# Designing a minibinder against an Alteromonadales HPt domain-containing protein

Our target is an HPt domain-containing protein from Alteromonadales.

Target sequence: MINYSTIEQLKSDVGNELAVELLKTFINESKKTIDILINTQNLSEIEISAHSLKSSAYSFGASGLGDTCNSIESIVKIEHSADELNSLLKIADEQSAETFKQLESIIQNI

Starting binder: SFRDALKIYLETILKLIEEKGGYDKEAVLSFVESQFQGFDGGLGLYEDPELNSLVEKIVEALDNQ

Here is the predicted structure of the unmutated complex.
């Protein structure tokens, strides 16, 4: 899920050229964060990475990914099963790949 | 991390202002402010000397366009 209004606001605020470069930066940095998120066994690192990605995802219109990261951040703060956490992490990984593809398409049309 | 990502966003902004110019100072600084608010989360990013130096460079670049 992409919030196109957020992307239109970004373009309005900073102009098309800077918006493109910021969206590209978001994609590149978020790929690194996803890689950390799905490959760590440290719950504190999962919490920090999920919070980071949630915040940036909402800022750049990646609302579905933001929601999934919010769920991950919430669940690691309470008692949970490893299966429940791993299921959410897999959803985030797959969703991020689709999100990056959609954003790359948006960037091409700016 | 949050800090590293924010640093890269600020560097991207500075680079484009220096290369192209023509950016609205108020709009760019408002966007920078919103990124600090979104990323800070109690991490002390407003007090980070390297990030503050980048913001100062952004202000200078906007003033010298």
């Amino acid at each position: 899920m992409i919030n196109y209004s957020t992307i239109e606001q970004l373009k309005s605020d900073v102009g098309n050229e800077l918006a493109v470069e910021l969206l590209k930066t978001f994609i590149n940095e978020s790929k690194k964060t996803i890689d950390i998120l799905i490959n760590t066994q440290n719950l504190s690192e999962i919490e920090i990475s999920a919070h980071s990605l949630k915040s940036s995802a909402y800022s750049f219109g990646a609302s579905g990914l933001g929601d999934t990261c919010n769920s991950i951040e919430s669940i690691v703060k309470i008692e949970h099963s490893a299966d429940e956490l791993n299921s959410l992490l897999k959803i985030a990984d797959e969703q991020s790949a689709e999100t990056f593809k959609q954003l790359e398409s948006i960037i091409q049309n700016i | 991390s949050f800090r590293d990502a924010l640093k890269i966003y600020l560097e991207t902004i500075l680079k484009l202002i220096e290369e192209k110019g023509g950016y609205d100072k108020e709009a760019v600084l408002s966007f920078v402010e919103s990124q600090f608010q979104g990323f800070d989360g109690g991490l002390g990013l407003y007090e980070d000397p390297e990030l503050n130096s980048l913001v100062e460079k952004i202000v200078e670049a906007l003033d010298n366009q």

Every structure and outcome we discuss reflects how a model sees the interface; nothing has been measured in a laboratory.

## Round 1: Y9K+K20R

We begin with Y9K+K20R in the binder's first helix, and computed binding goes down. Arginine keeps the salt bridge that K20 makes with target E17. Lysine at position 9, however, trades the tyrosine's contacts with target T25, F26 and F60 for L22, and binder T12 loses its hydrogen bond to target T25. A charge beside hydrophobic residues is a plausible cause, though we cannot separate the replacements. The starting design remains our template, the best design so far, on which each round builds.

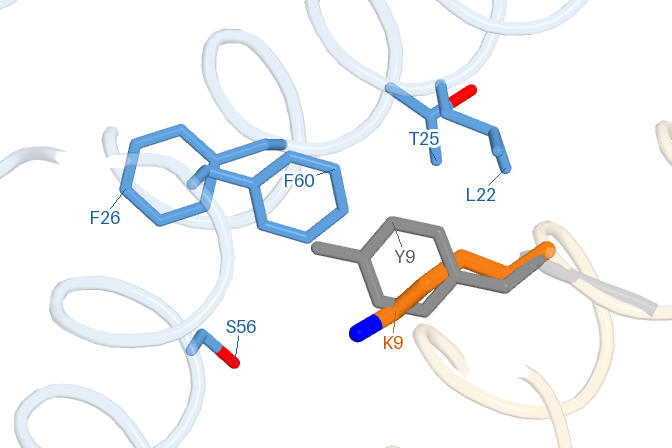
Y9K beside target L22, T25, F26, S56 and F60, with the old side chain gray, the new one orange and target residues blue. Each close-up shows one of several predicted models, with close polar atoms joined by dashes; the description keeps to bonds found in a majority of the models.

## Round 2: F2Y

With F2Y, near the start of that helix, predicted binding is essentially unchanged. Tyrosine lies against target H51 and S52, as phenylalanine does, and also reaches I48. The added contact brings no clear benefit, so F2 stays.

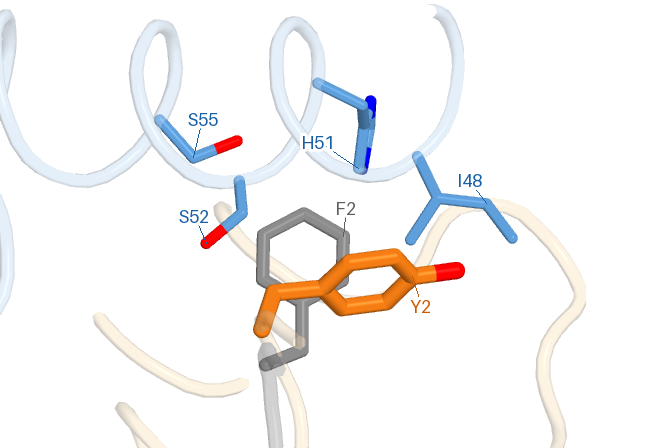
F2Y with target I48, H51, S52 and S55.

## Round 3: F2N+Y9W

Now take F2N+Y9W, both in the first helix. This design is far less likely to bind, by the model. It cannot be placed reliably on the target, so we have no new contacts to inspect. Tryptophan may crowd the site at target F26 and F60, or asparagine may suit position 2 poorly. We keep neither.

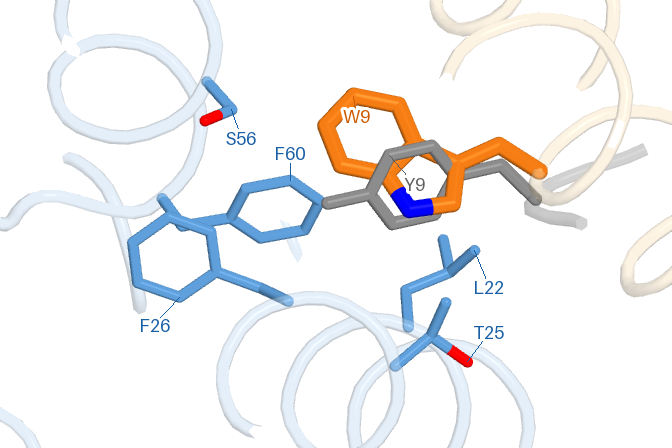
Y9W with target L22, T25, F26, S56 and F60.

## Round 4: T12Q+G38H

T12Q+G38H, a replacement each in the first and second helices, is predicted to impair binding. Threonine rests against target E21 and hydrogen-bonds to T25, whereas the longer glutamine only grazes them. Histidine adds a backbone hydrogen bond to target S55 and contact with S59. Perhaps the loss outweighs the gain, and the template stands.

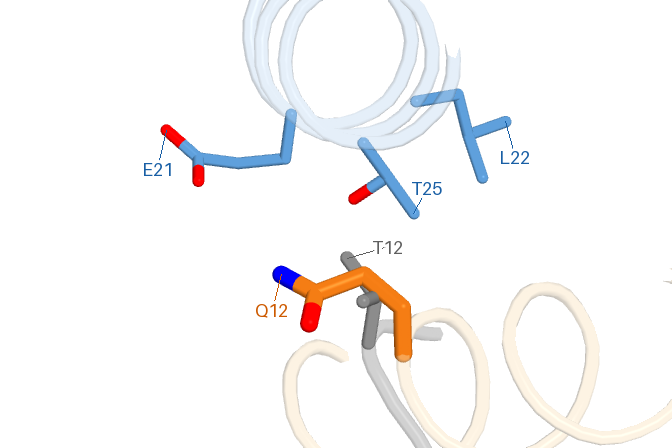
T12Q near target E21, L22 and T25.

## Round 5: I13A

Shorten the first helix's isoleucine with I13A, and predicted binding is reduced. I13 fits against target L18 and L22, while alanine reaches only L18. A methyl group seems too small to cover this hydrophobic patch, so we retain isoleucine.

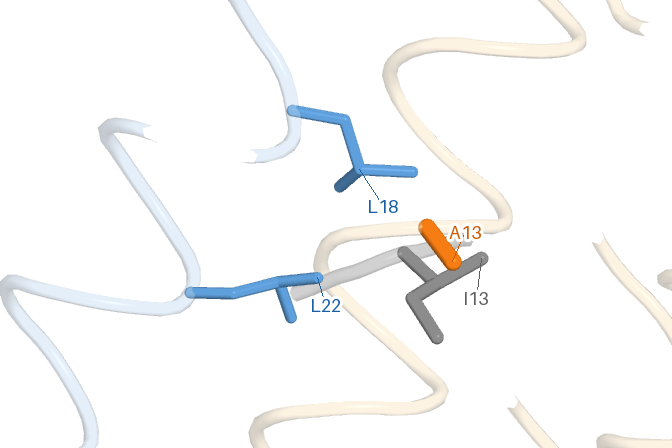
I13A facing target L18 and L22.

## Round 6: I13V

What about I13V? Computed binding holds about level. Valine also keeps target L18 and loses L22, so the contacts alone do not distinguish it from alanine. Its branched side chain presumably preserves more hydrophobic bulk. The template keeps I13.

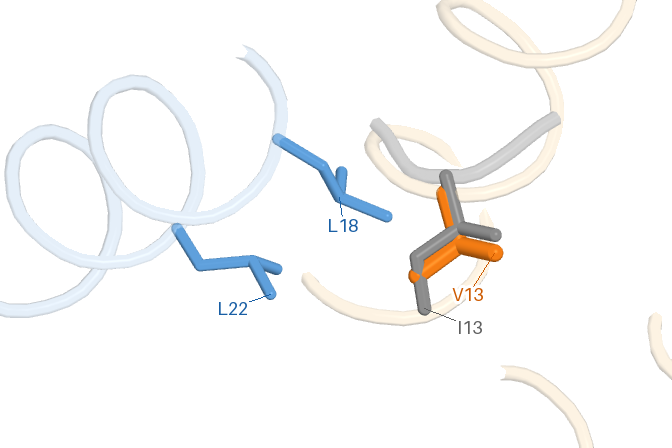
I13V facing target L18 and L22.

## Round 7: F39Y

In the second helix, F39Y makes little difference to predicted binding. The ring's contact shifts from target S56 to S52, and binder F31 picks up target F60. These small polar serines appear to accept either ring, and we stay with F39.

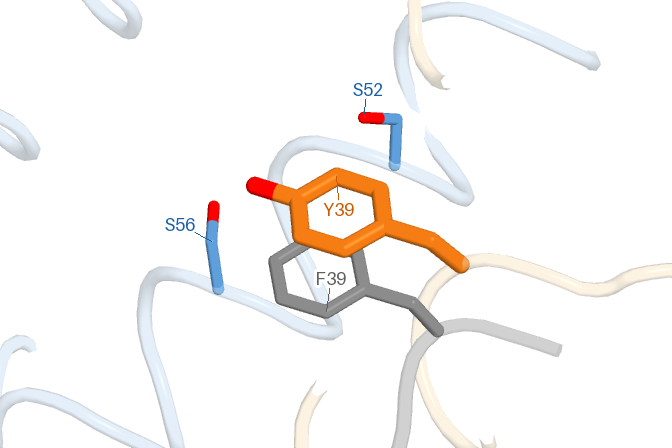
F39Y alongside target S52 and S56.

## Round 8: T12L

Back in the first helix, the T12L variant is expected to be a weaker binder. Leucine keeps target E21 and adds L22, but lacks the hydroxyl for a hydrogen bond to T25. Binder F39 also loses target S56. Either the missing bond or the extra bulk could be responsible, and we leave the replacement behind.

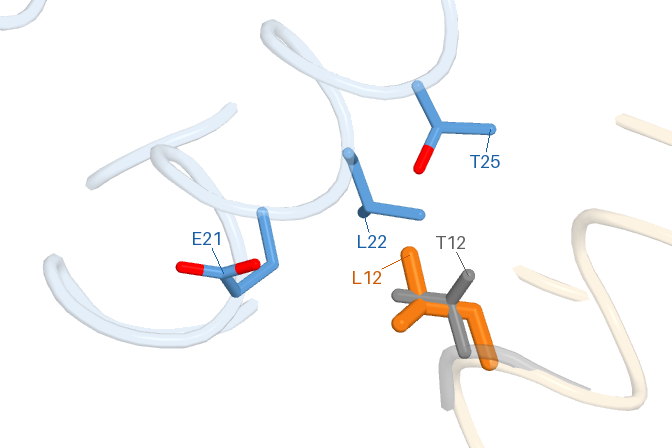
T12L near target E21, L22 and T25.

## Round 9: S1A+A27E

S1A+A27E alters the binder's N-terminus and second helix, and computed binding falls. Position 1 merely swaps a glancing contact with target S52 for one with I48. Where alanine skims target D13, glutamate skims S12 and D13. Like charges may repel here, although this pair does not isolate that effect. Neither replacement is kept.

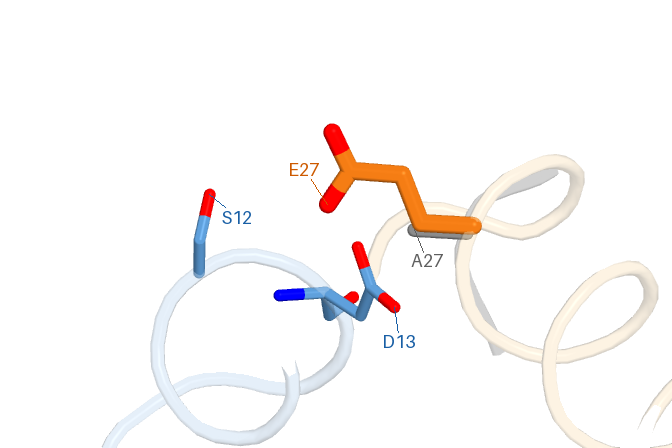
A27E opposite target S12 and D13.

## Round 10: I13N

With I13N, predicted binding drops sharply. The model finds no dependable arrangement for the complex. Our likely explanation is that a polar amide, facing target L18 and L22, would give up water without finding hydrogen-bonding side chains. Isoleucine stays.

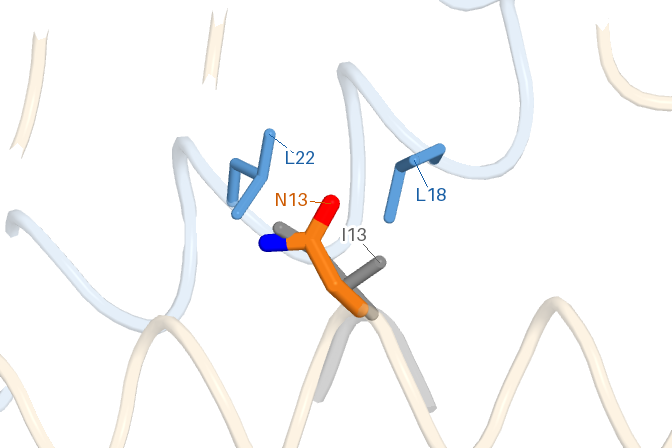
I13N with target L18 and L22.

## Round 11: T12Y+Y23M

T12Y+Y23M changes the first helix and the loop after it, and is predicted to impair binding severely. Again the placement is too uncertain to read contacts. A large ring may not fit where threonine meets target E21 and T25, while methionine removes the ring that covers target L18. We cannot apportion the damage, and we discard both.

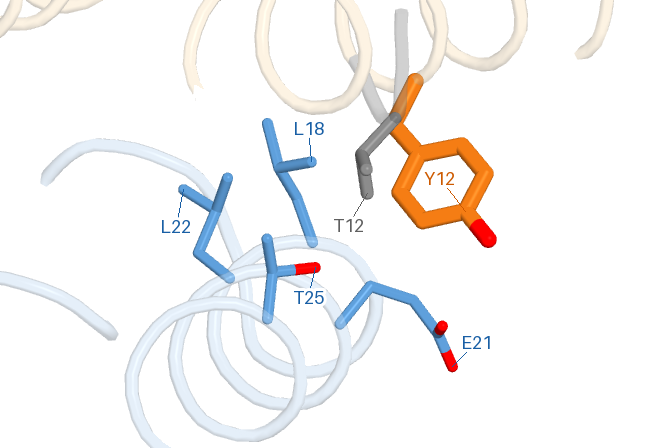
T12Y with target L18, E21, L22 and T25.

## Round 12: I8T+T12L

Combine I8T+T12L in the first helix, and the design is less likely to bind, by the model. Isoleucine lies along target E29, but the smaller threonine only brushes T25 and E29. Leucine again meets target E21 and L22. Since T12L is unfavorable alone, we learn little about I8T, and the template is unchanged.

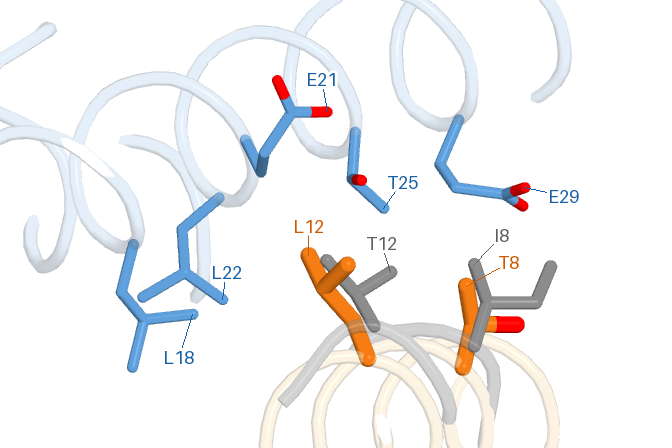
I8T+T12L along target L18, E21, L22, T25 and E29.

## Round 13: A27Y

A27Y, in the second helix, lowers computed binding. Tyrosine makes fuller contact with target D13 than alanine does, so the contacts do not explain the result. Together with the glutamate round, it suggests that this position prefers something small. We keep alanine.

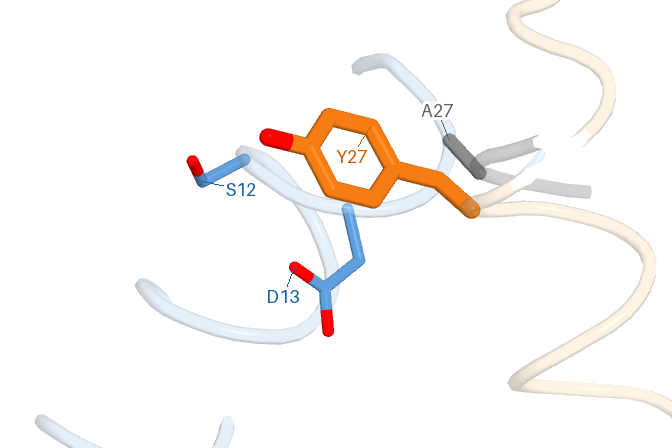
A27Y opposite target S12 and D13.

## Round 14: L16Y

L16Y, in the first helix, is predicted to improve binding. Tyrosine retains leucine's contacts with target E17 and L18 and extends to E21. A ring with a polar tip plausibly suits this mixture of leucine and glutamates. Elsewhere, binder F2 trades target H51 for T33 and S49, and binder T12 loosens from target E21 and loses its hydrogen bond to T25. That bond therefore seems dispensable. This design becomes the template.

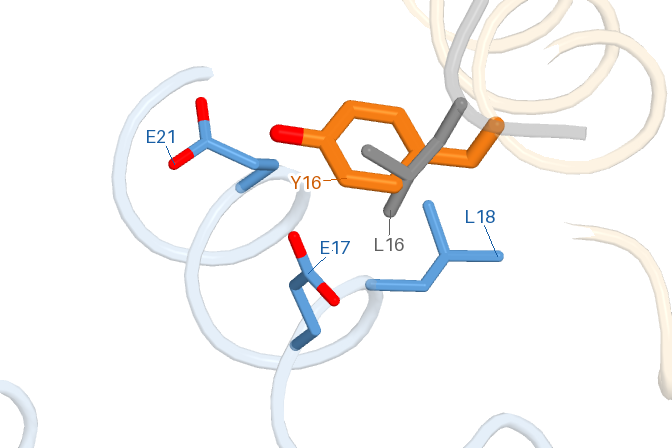
L16Y beside target E17, L18 and E21.

## Round 15: Y9T+T12V

On that template we try Y9T+T12V, and computed binding goes up. Threonine at position 9 gives up the ring's close fit with target T25, F26 and F60, only skimming L22 and T25. Valine at position 12 keeps threonine's light contacts with target L18, E21, L22 and T25. These contacts do not account for the gain. Perhaps exchanging a hydroxyl for a methyl helps near the leucines, but neither replacement is tested alone. Both are carried forward.

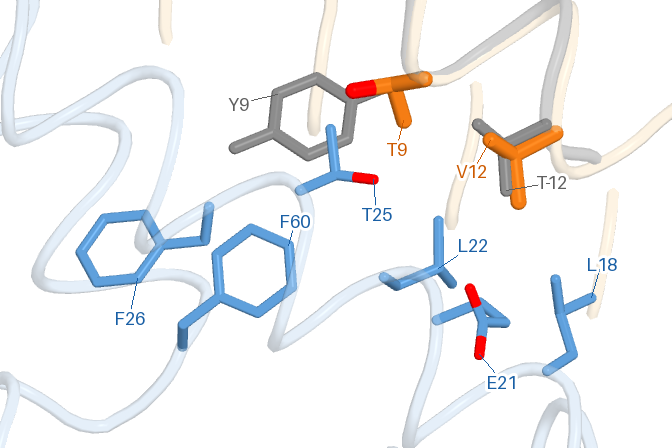
Y9T+T12V with target L18, E21, L22, T25, F26 and F60.

## Round 16: Y23V

In the binder's loop, Y23V leaves predicted binding about where it is. Tyrosine rests on target V14 and L18, which valine scarcely reaches. Meanwhile, binder V12 takes over contact with target E21 from binder Y16, which gains a hydrogen bond to target E17. These shifts may cancel out, and Y23 remains.

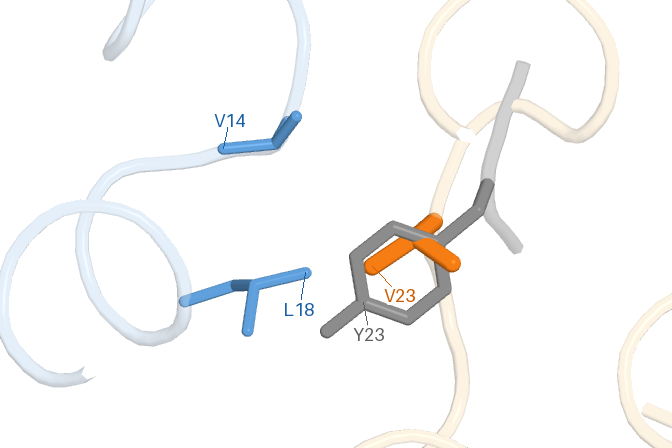
Y23V near target V14 and L18.

## Round 17: F2A

Remove the ring at position 2 with F2A, and we have what is expected to be a stronger binder. Alanine has only faint contact with target S52, where phenylalanine sits closely. The gains lie elsewhere: binder I8 meets target E29, binder F39 meets target S56, and binder G38 forms a backbone hydrogen bond to target H51. The smaller side chain may let both helices settle against the target. A2 joins the template.

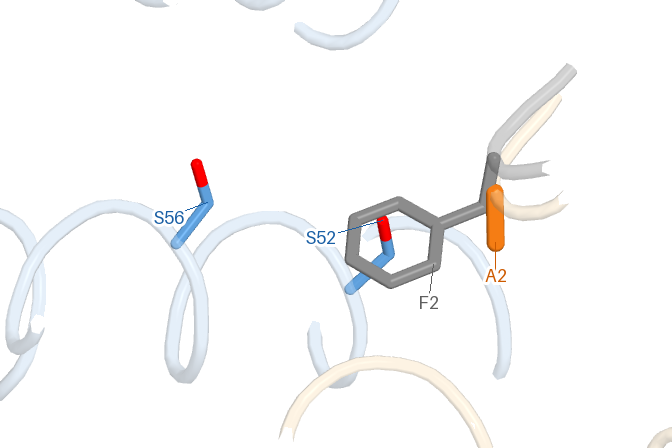
F2A alongside target S52 and S56.

## Round 18: V12L

With V12L, predicted binding is reduced. Leucine presses against target E21 more than valine does, but neighboring binder I13 loses target L22. This time there is no hydroxyl to lose, which points to size or shape as leucine's problem here. We keep valine.

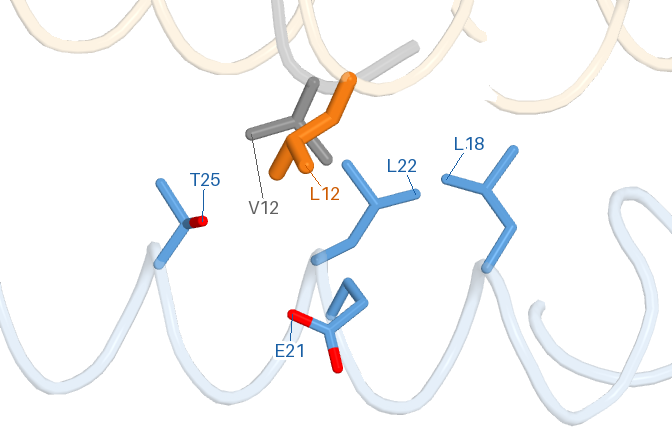
V12L among target L18, E21, L22 and T25.

## Round 19: T9Y+G38I

T9Y+G38I changes both helices, and the design is more likely to bind, by the model. The restored tyrosine turns threonine's slight contacts into a close fit with target L22, T25, F26 and F60. Isoleucine keeps glycine's backbone hydrogen bond to target S55 and also nestles against that residue, though it loses the bond to H51. Better surface coverage at either site could explain the gain, and we adopt both.

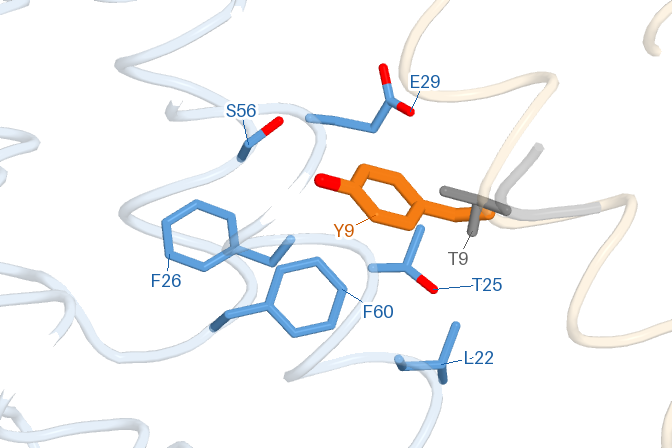
T9Y with target L22, T25, F26, E29, S56 and F60.

## The resulting design: F2A+T12V+L16Y+G38I

That gives us the best design overall, with a confidently modelled interface and far better predicted binding than the start.

Final binder: SARDALKIYLEVILKYIEEKGGYDKEAVLSFVESQFQIFDGGLGLYEDPELNSLVEKIVEALDNQ

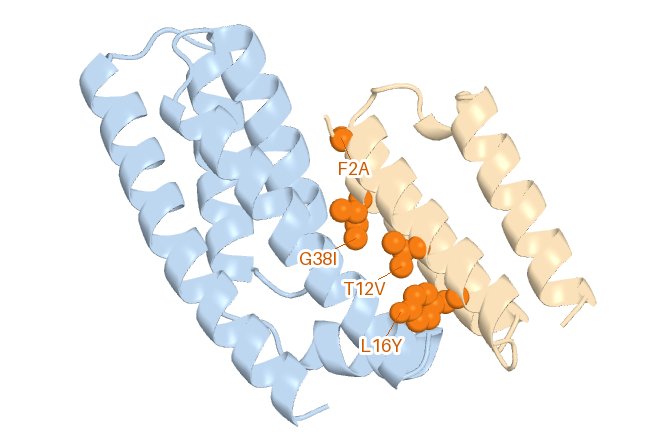
The whole final complex, with the target pale blue, the binder pale orange and side chains that differ from the start as orange spheres.

So what does this target want? The predictions favor a hydrophobic center: binder I13 against target L18 and L22, binder F31 across target L10, V14, L22 and F60, and binder Y9 reaching target F26 and F60. Position 13 has the clearest evidence, with isoleucine and valine about equal. F31 is never varied, and Y9 is not indispensable, since one favorable pair removes it.

Around that center, they favor tyrosine at binder position 16, which in the final model hydrogen-bonds to target E21, next to the salt bridge between binder K20 and target E17. Binder I8 covers target E29, and binder Y23, where valine is tolerated, covers target V14 and L18. On the second helix, Q35, I38 and F39 meet the target's polar stretch of H51, S55, S56 and S59 through close contact and hydrogen bonds, although I38 is supported only as part of a pair.

Elsewhere the predictions favor small side chains: alanine at binder positions 2 and 27, and something compact, such as valine, at 12. They argue against alanine or asparagine at 13, bulky residues at 12 or 27 and, less certainly, lysine or tryptophan at 9. A larger side chain can add contacts and still lower predicted binding, so judge each replacement by how the whole interface responds.